Student: The target is a putative gamma-glutamylcyclotransferase from Desulfobacterales: MNIFAYGTLWIPDVMYAVTAREFRFKNAILRGYARFTVKGESYPGIIPVTDAVTEGIIYFDVDELSLERLDAFEGDLYQRKPVRVETKEREIQDAEAYVVKPKFRDHLSSSDWNMKEFDQKHLKAFLETYQGFQKNL

The starting binder is a nanobody: QVQLQESGGGLVQPGGSLRLSCAASGFTISRYVLRWYRQAPGEEREFVAFILSYTDATNYADSVKGRFTISRDNGKNTLYLQMNSLKPEDTAVYFCVAERPGYDDSWGQGTQVTVSS

The two are predicted to dock like this:
């Protein structure tokens, strides 16, 4: 299974902290979804928005055990949905992405999430609080 | 210009040791996932080891665990592979790779390691 990551999992160290696995990745974009910060949190979510574009990466060949760990990490706010992403080489790839459930749409702010800001201000603390499956969302 | 250059390869006897270096120029390695691959003649390129960008978490191919150690020195902008207890099956060209989300990958040209009596 391929996974499109647009938020905290965009950082390979976070993916490794959650799954204990490393995966090949490429830069990719997802059309038709917009990314926003979750209110009161350091992490984002996406929802369908016509003509929006969200950048991220695609992780290749994510195994079933890793998917279970990712589902547990993402928790109830998100559902994993089929998407199609475009790589930098213009290849279309099938993947799944964690999309905010419609019933939780009001948990999103109106502001985009910034990966550089997260890296600079929040990543160290975020990694210190997660120890694989021992942490709950 | 972004470049990776491997060095430290050569001919060594079985049971010997080598230290490979991979010097980066044109970028700083501190935010990159760094990997070693190897390729023997007529074979597919094989994963050897990685070291992550922020946590320095490492892992190894089963065939090299306990014998090889990957490390980085951000001050020298250099990736290393310490290879101990070398075996004839370790004979290959060794490549370093630097990867970062949002950036193109950088590959070295490779350095030959030959383990032979």

How does it sit on the target?

Tutor: It has no reliably predicted placement. Every structure and outcome here comes from computation, with no binding measured. Numbering runs sequentially along each chain, without an antibody scheme. Each round is compared with the reference, the best design so far.

Student: Should I expect Y54I, in CDR2, to leave binding intact or change it?

Tutor: Leave it intact, by prediction. Isoleucine lacks tyrosine's ring and hydroxyl, but neither version settles on the target. The start remains the reference.

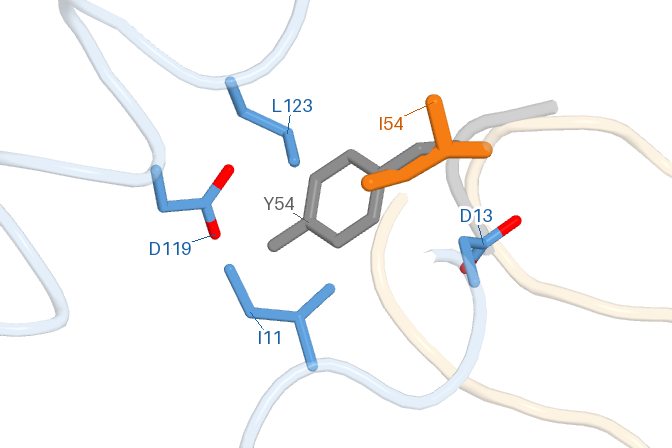
Y54I, with the old side chain gray, the new one orange, and target Ile11, Asp13, Asp119 and Leu123 blue. Only one of the repeated predictions is pictured each time, with dashes for its possible hydrogen bonds; the description keeps to bonds found in a majority of the models.

Student: Is binding worse or better with P101M, in CDR3?

Tutor: Predicted to be worse, so it is dropped. Losing proline may loosen the loop, though there are no dependable contacts to check.

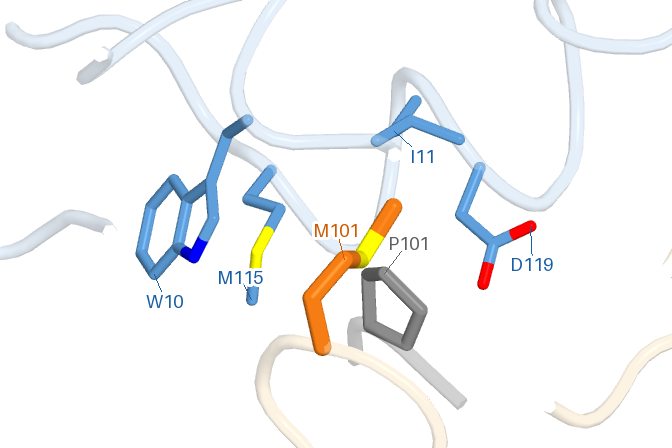
P101M near target Trp10, Ile11, Met115 and Asp119, with the old binder overlaid on the new pose.

Student: Will Y54F+G102D let the binder engage more strongly?

Tutor: No, less strongly, as modelled. CDR2 loses a hydroxyl and CDR3 trades flexible glycine for an acid. Their effects cannot be separated, and neither is kept.

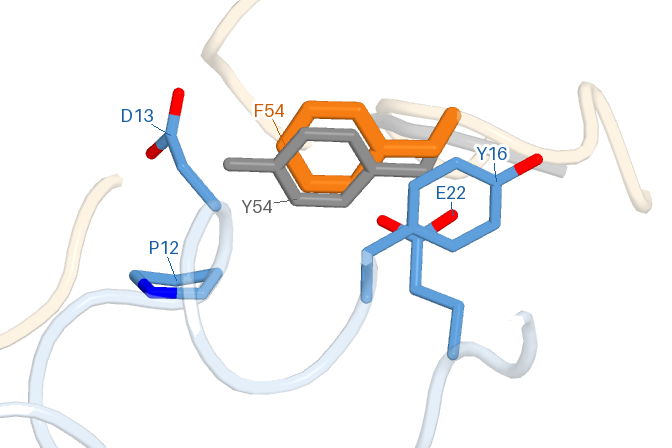
Y54F near target Pro12, Asp13, Tyr16 and Glu22, with the old binder overlaid on the new pose.

Student: With S53K, does the binder become less sticky?

Tutor: Yes, less sticky in the prediction, so serine stays. A long, positive lysine may fit this CDR2 position poorly, but the placement is too uncertain to tell.

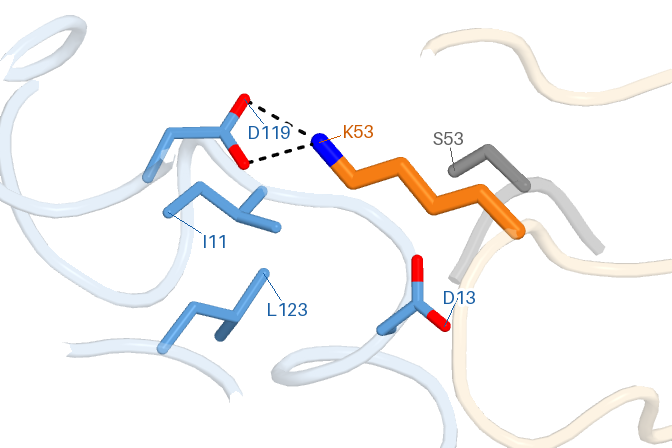
S53K with target Ile11, Asp13, Asp119 and Leu123.

Student: Should Y54L change binding?

Tutor: It is expected to leave it intact. Like isoleucine, leucine offers an aliphatic side chain without settling the pose. Tyrosine stays.

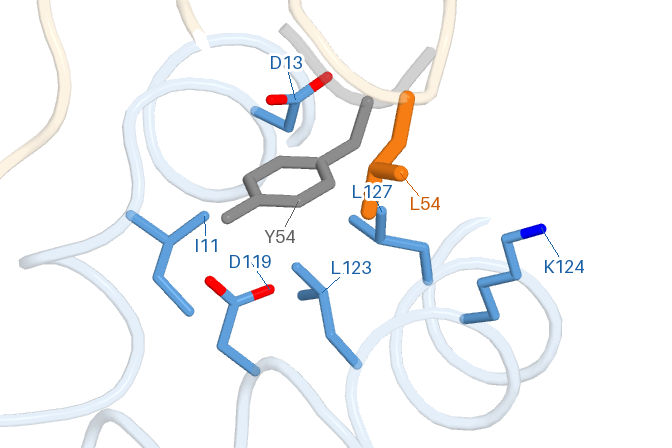
Y54L among target Ile11, Asp13, Asp119, Leu123, Lys124 and Leu127.

Student: Is S53D+P101M worse or better?

Tutor: Worse, by prediction, and it is discarded. P101M is already unfavorable alone, so the new CDR2 acid cannot be judged.

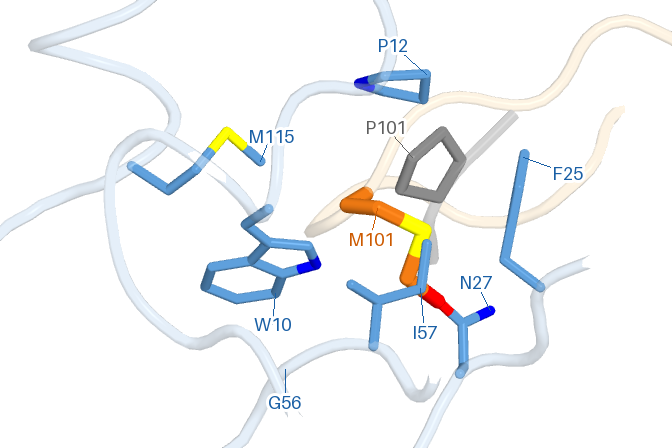
P101M with target residues including Trp10, Pro12, Phe25 and Ile57.

Student: Will D104M strengthen engagement?

Tutor: No, modelled binding is about as strong. Replacing this CDR3 acid with a hydrophobic side chain leaves the placement unresolved and the reference unchanged.

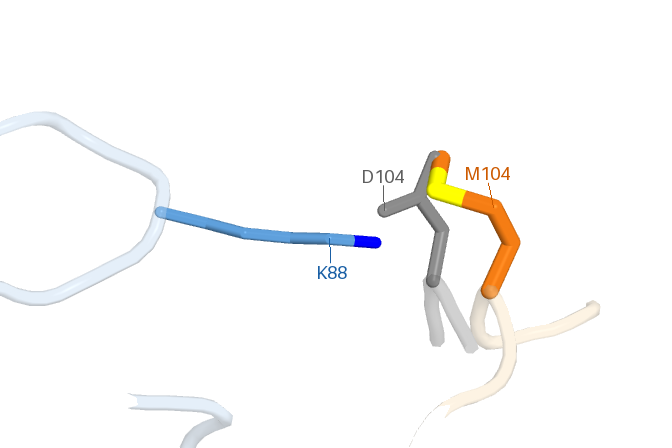
D104M beside target Lys88.

Student: Does R35V+L52I make the binder less sticky?

Tutor: Yes, as computed, so neither is kept. CDR1 loses a positive charge while CDR2 gains branching near the backbone, and no trustworthy contacts show which matters.

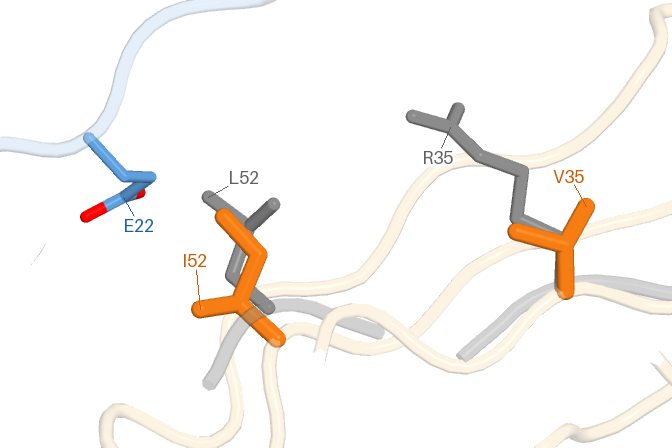
R35V+L52I near target Glu22, with the old binder overlaid on the new pose.

Student: Should I expect V33W to alter binding?

Tutor: Predicted binding stays intact. The much larger CDR1 side chain brings no definite pose, and valine stays.

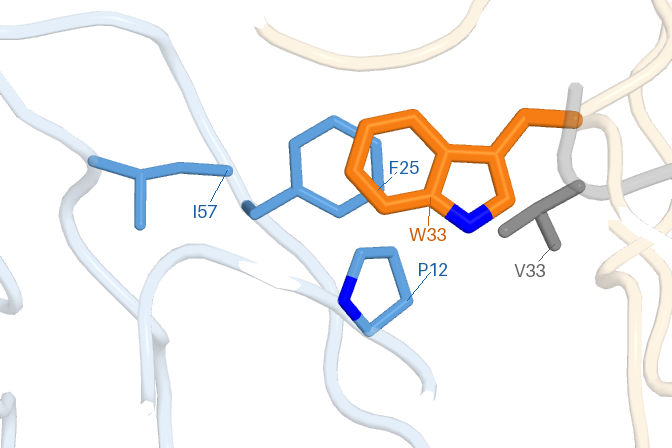
V33W with target Pro12, Phe25 and Ile57.

Student: Is binding worse or better with L52I alone?

Tutor: Worse in the prediction, so leucine stays. Branching next to the backbone may suit this position poorly, although no reliable pose confirms that. This edit could account for the R35V+L52I result, leaving R35V unjudged.

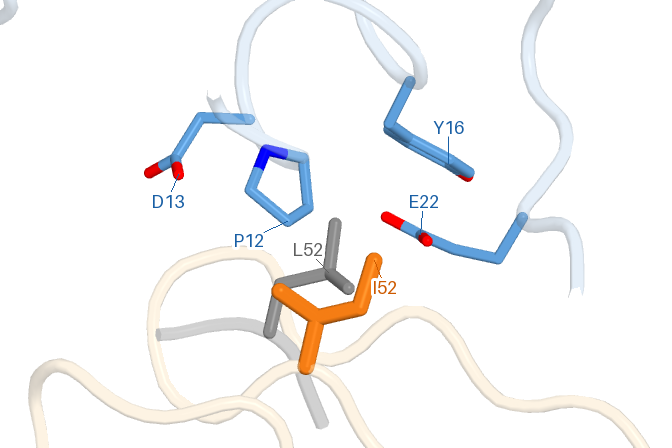
L52I with target Pro12, Asp13, Tyr16 and Glu22.

Student: Will L52M let it engage more strongly?

Tutor: No, about as strongly, as modelled. The pose remains uncertain, but tolerance of unbranched methionine fits the branching idea. The start is still the reference.

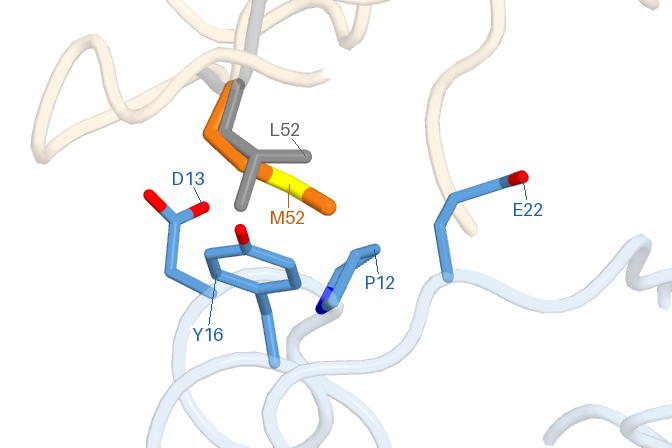
L52M with target Pro12, Asp13, Tyr16 and Glu22.

Student: With E99Q, in CDR3, does it become less sticky?

Tutor: No, it is predicted to become stickier, and this becomes the reference. The previously unsettled binder takes a definite pose, with its Gln99 against target Phe25. Glutamine keeps glutamate's shape without the charge, so it probably costs less to bury beside an aromatic ring.

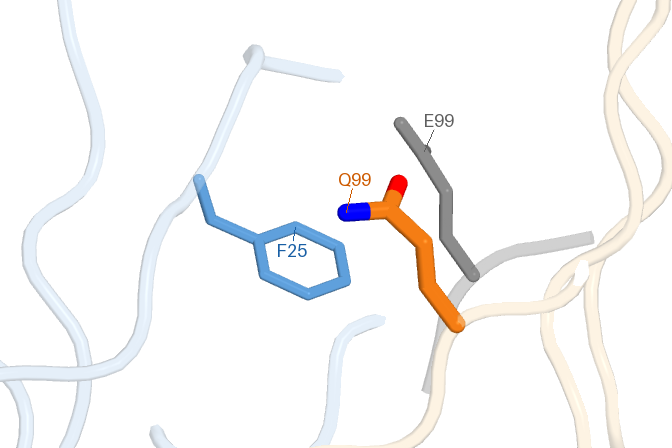
E99Q beside target Phe25.

Student: Should adding R31D+S53A leave binding intact or change it?

Tutor: Leave it intact, by prediction, so the reference stands. Binder Arg31 forms a salt bridge with target Asp119, whereas Asp31 finds no lasting partner. Binder Ala53 loses serine's side-chain hydrogen bond to target Asp13 but keeps the backbone one. Either both lost contacts matter little, or the edits offset each other.

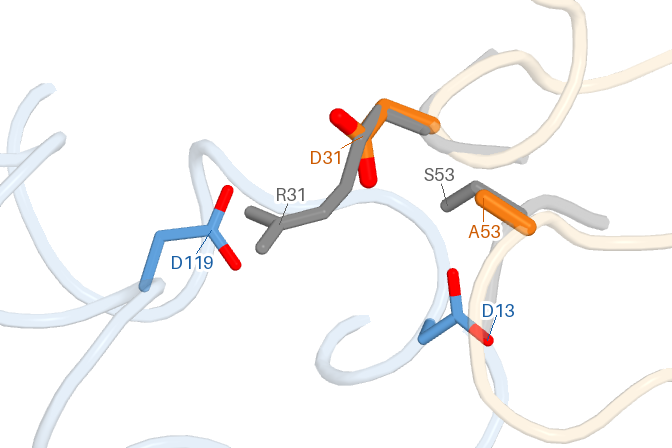
R31D+S53A with target Asp13 and Asp119.

Student: Is D104E worse or better?

Tutor: Neither; computed binding is about unchanged. Both acids form a salt bridge with target Lys88, whose flexibility may accommodate the extra length. Aspartate stays.

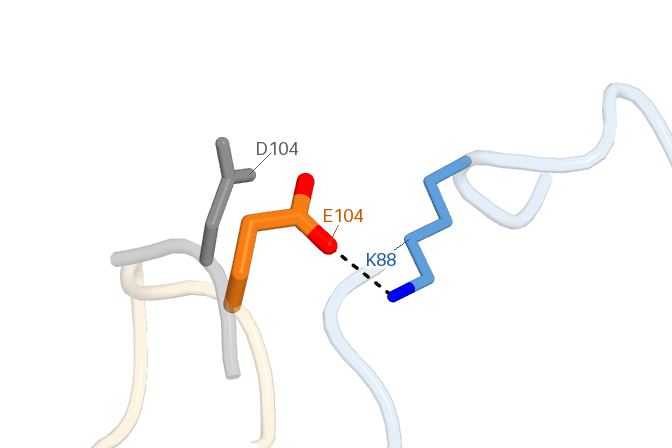
D104E beside target Lys88.

Student: Will G102E make the binder engage more strongly?

Tutor: No, less strongly in the prediction, so glycine stays. Binder Glu102 keeps the backbone hydrogen bond to target Asn27 and gains contact with target Trp10 and Met115, but brings its negative charge near target Glu55. Binder Tyr54 also loses contact with target Ile11, and binder Pro101 with target Ile57. Repulsion and disturbed packing plausibly outweigh the gains.

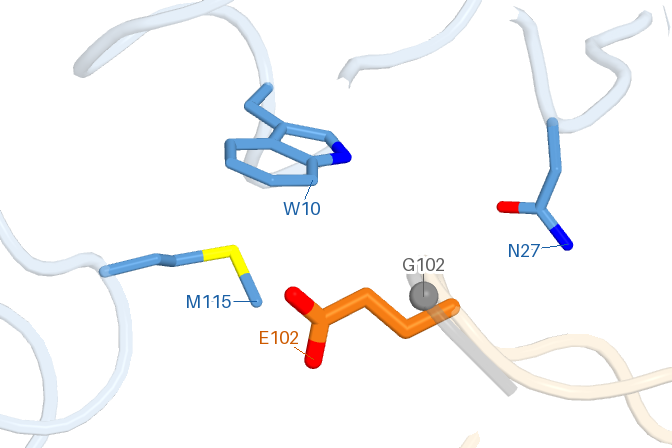
G102E with target Trp10, Asn27 and Met115.

Student: With S53A+T58Q, both in CDR2, is it less sticky?

Tutor: No, stickier as modelled, and both edits join E99Q in the reference. Binder Ala53 again keeps only the backbone hydrogen bond to target Asp13, while binder Gln58, like the threonine before it, just grazes target Tyr16. These contacts do not explain the gain, and neither edit is tested alone.

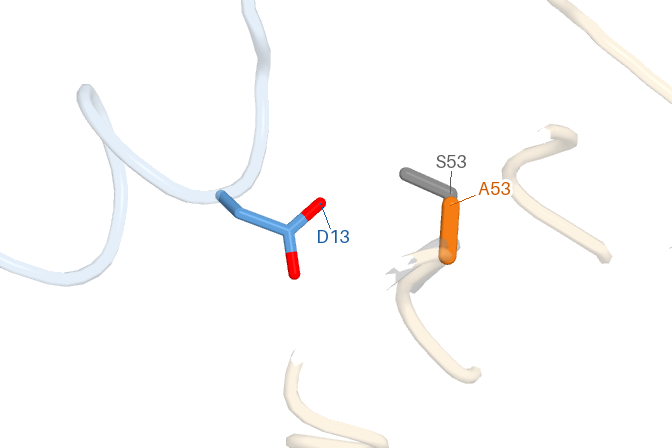
S53A beside target Asp13.

Student: Should I expect F50V to leave binding intact or change it?

Tutor: Change it for the better, by prediction, so it is kept. In CDR2, Phe50 lies against target Tyr16 and Glu22, while Val50 touches only Glu22. Binder Tyr54 also stops packing against target Asp119. The smaller side chain may let its neighbors seat more comfortably, but the contacts alone do not show why it helps.

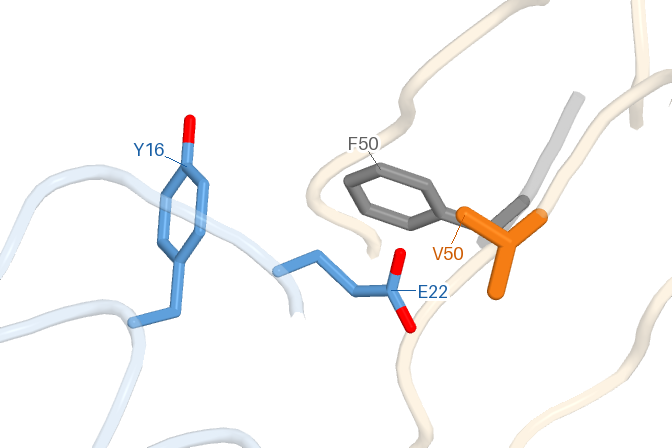
F50V with target Tyr16 and Glu22.

Student: Which design is best overall?

Tutor: The one carrying F50V+S53A+T58Q+E99Q: QVQLQESGGGLVQPGGSLRLSCAASGFTISRYVLRWYRQAPGEEREFVAVILAYTDAQNYADSVKGRFTISRDNGKNTLYLQMNSLKPEDTAVYFCVAQRPGYDDSWGQGTQVTVSS

It is predicted to bind far better than the start, with a confidently modelled interface.

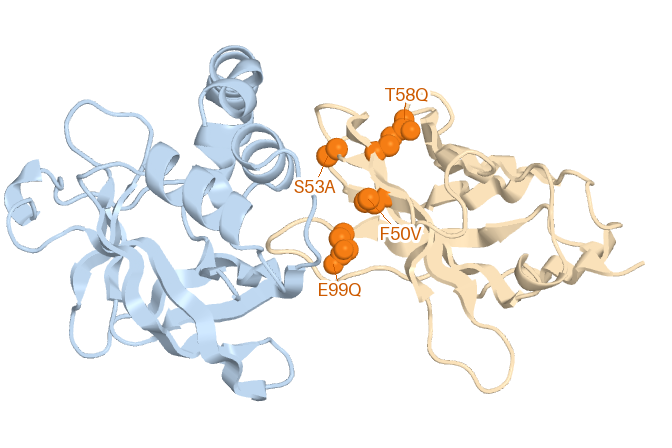
The final complex, with the target pale blue, the binder pale orange and the changed side chains as orange spheres.

Student: What does this target want from a binder?

Tutor: The predictions favor a hydrophobic patch flanked by hydrogen bonds and salt bridges. Binder Pro101 rests against target Trp10, Pro12, Phe25 and Ile57, and binder Val33 helps cover Pro12 and Phe25. Binder Gln99 lies against Phe25 too, and hydrogen-bonds to its backbone. Binder Gly102 and Tyr103 make backbone hydrogen bonds with target Asn27.

In CDR2, Ala53, Tyr54 and Thr55 all hydrogen-bond with target Asp13, while binder Leu52 and Ala57 cover target Tyr16. Binder Tyr54 also meets target Leu123 and Leu127 and hydrogen-bonds to target Asp119, though aliphatic replacements make little difference in the unsettled starting design. Binder Arg31, Arg35 and Asp104 pair with target Asp119, Glu22 and Lys88, respectively. The first pair may be dispensable, and either acid serves at 104.

On the binder, then, the predictions favor a neutral amide at 99, valine over phenylalanine at 50, Ala53 together with Gln58, leucine or methionine at 52, and proline and glycine at 101 and 102. They argue against glutamate at 99 or 102, methionine at 101, lysine at 53 and isoleucine at 52.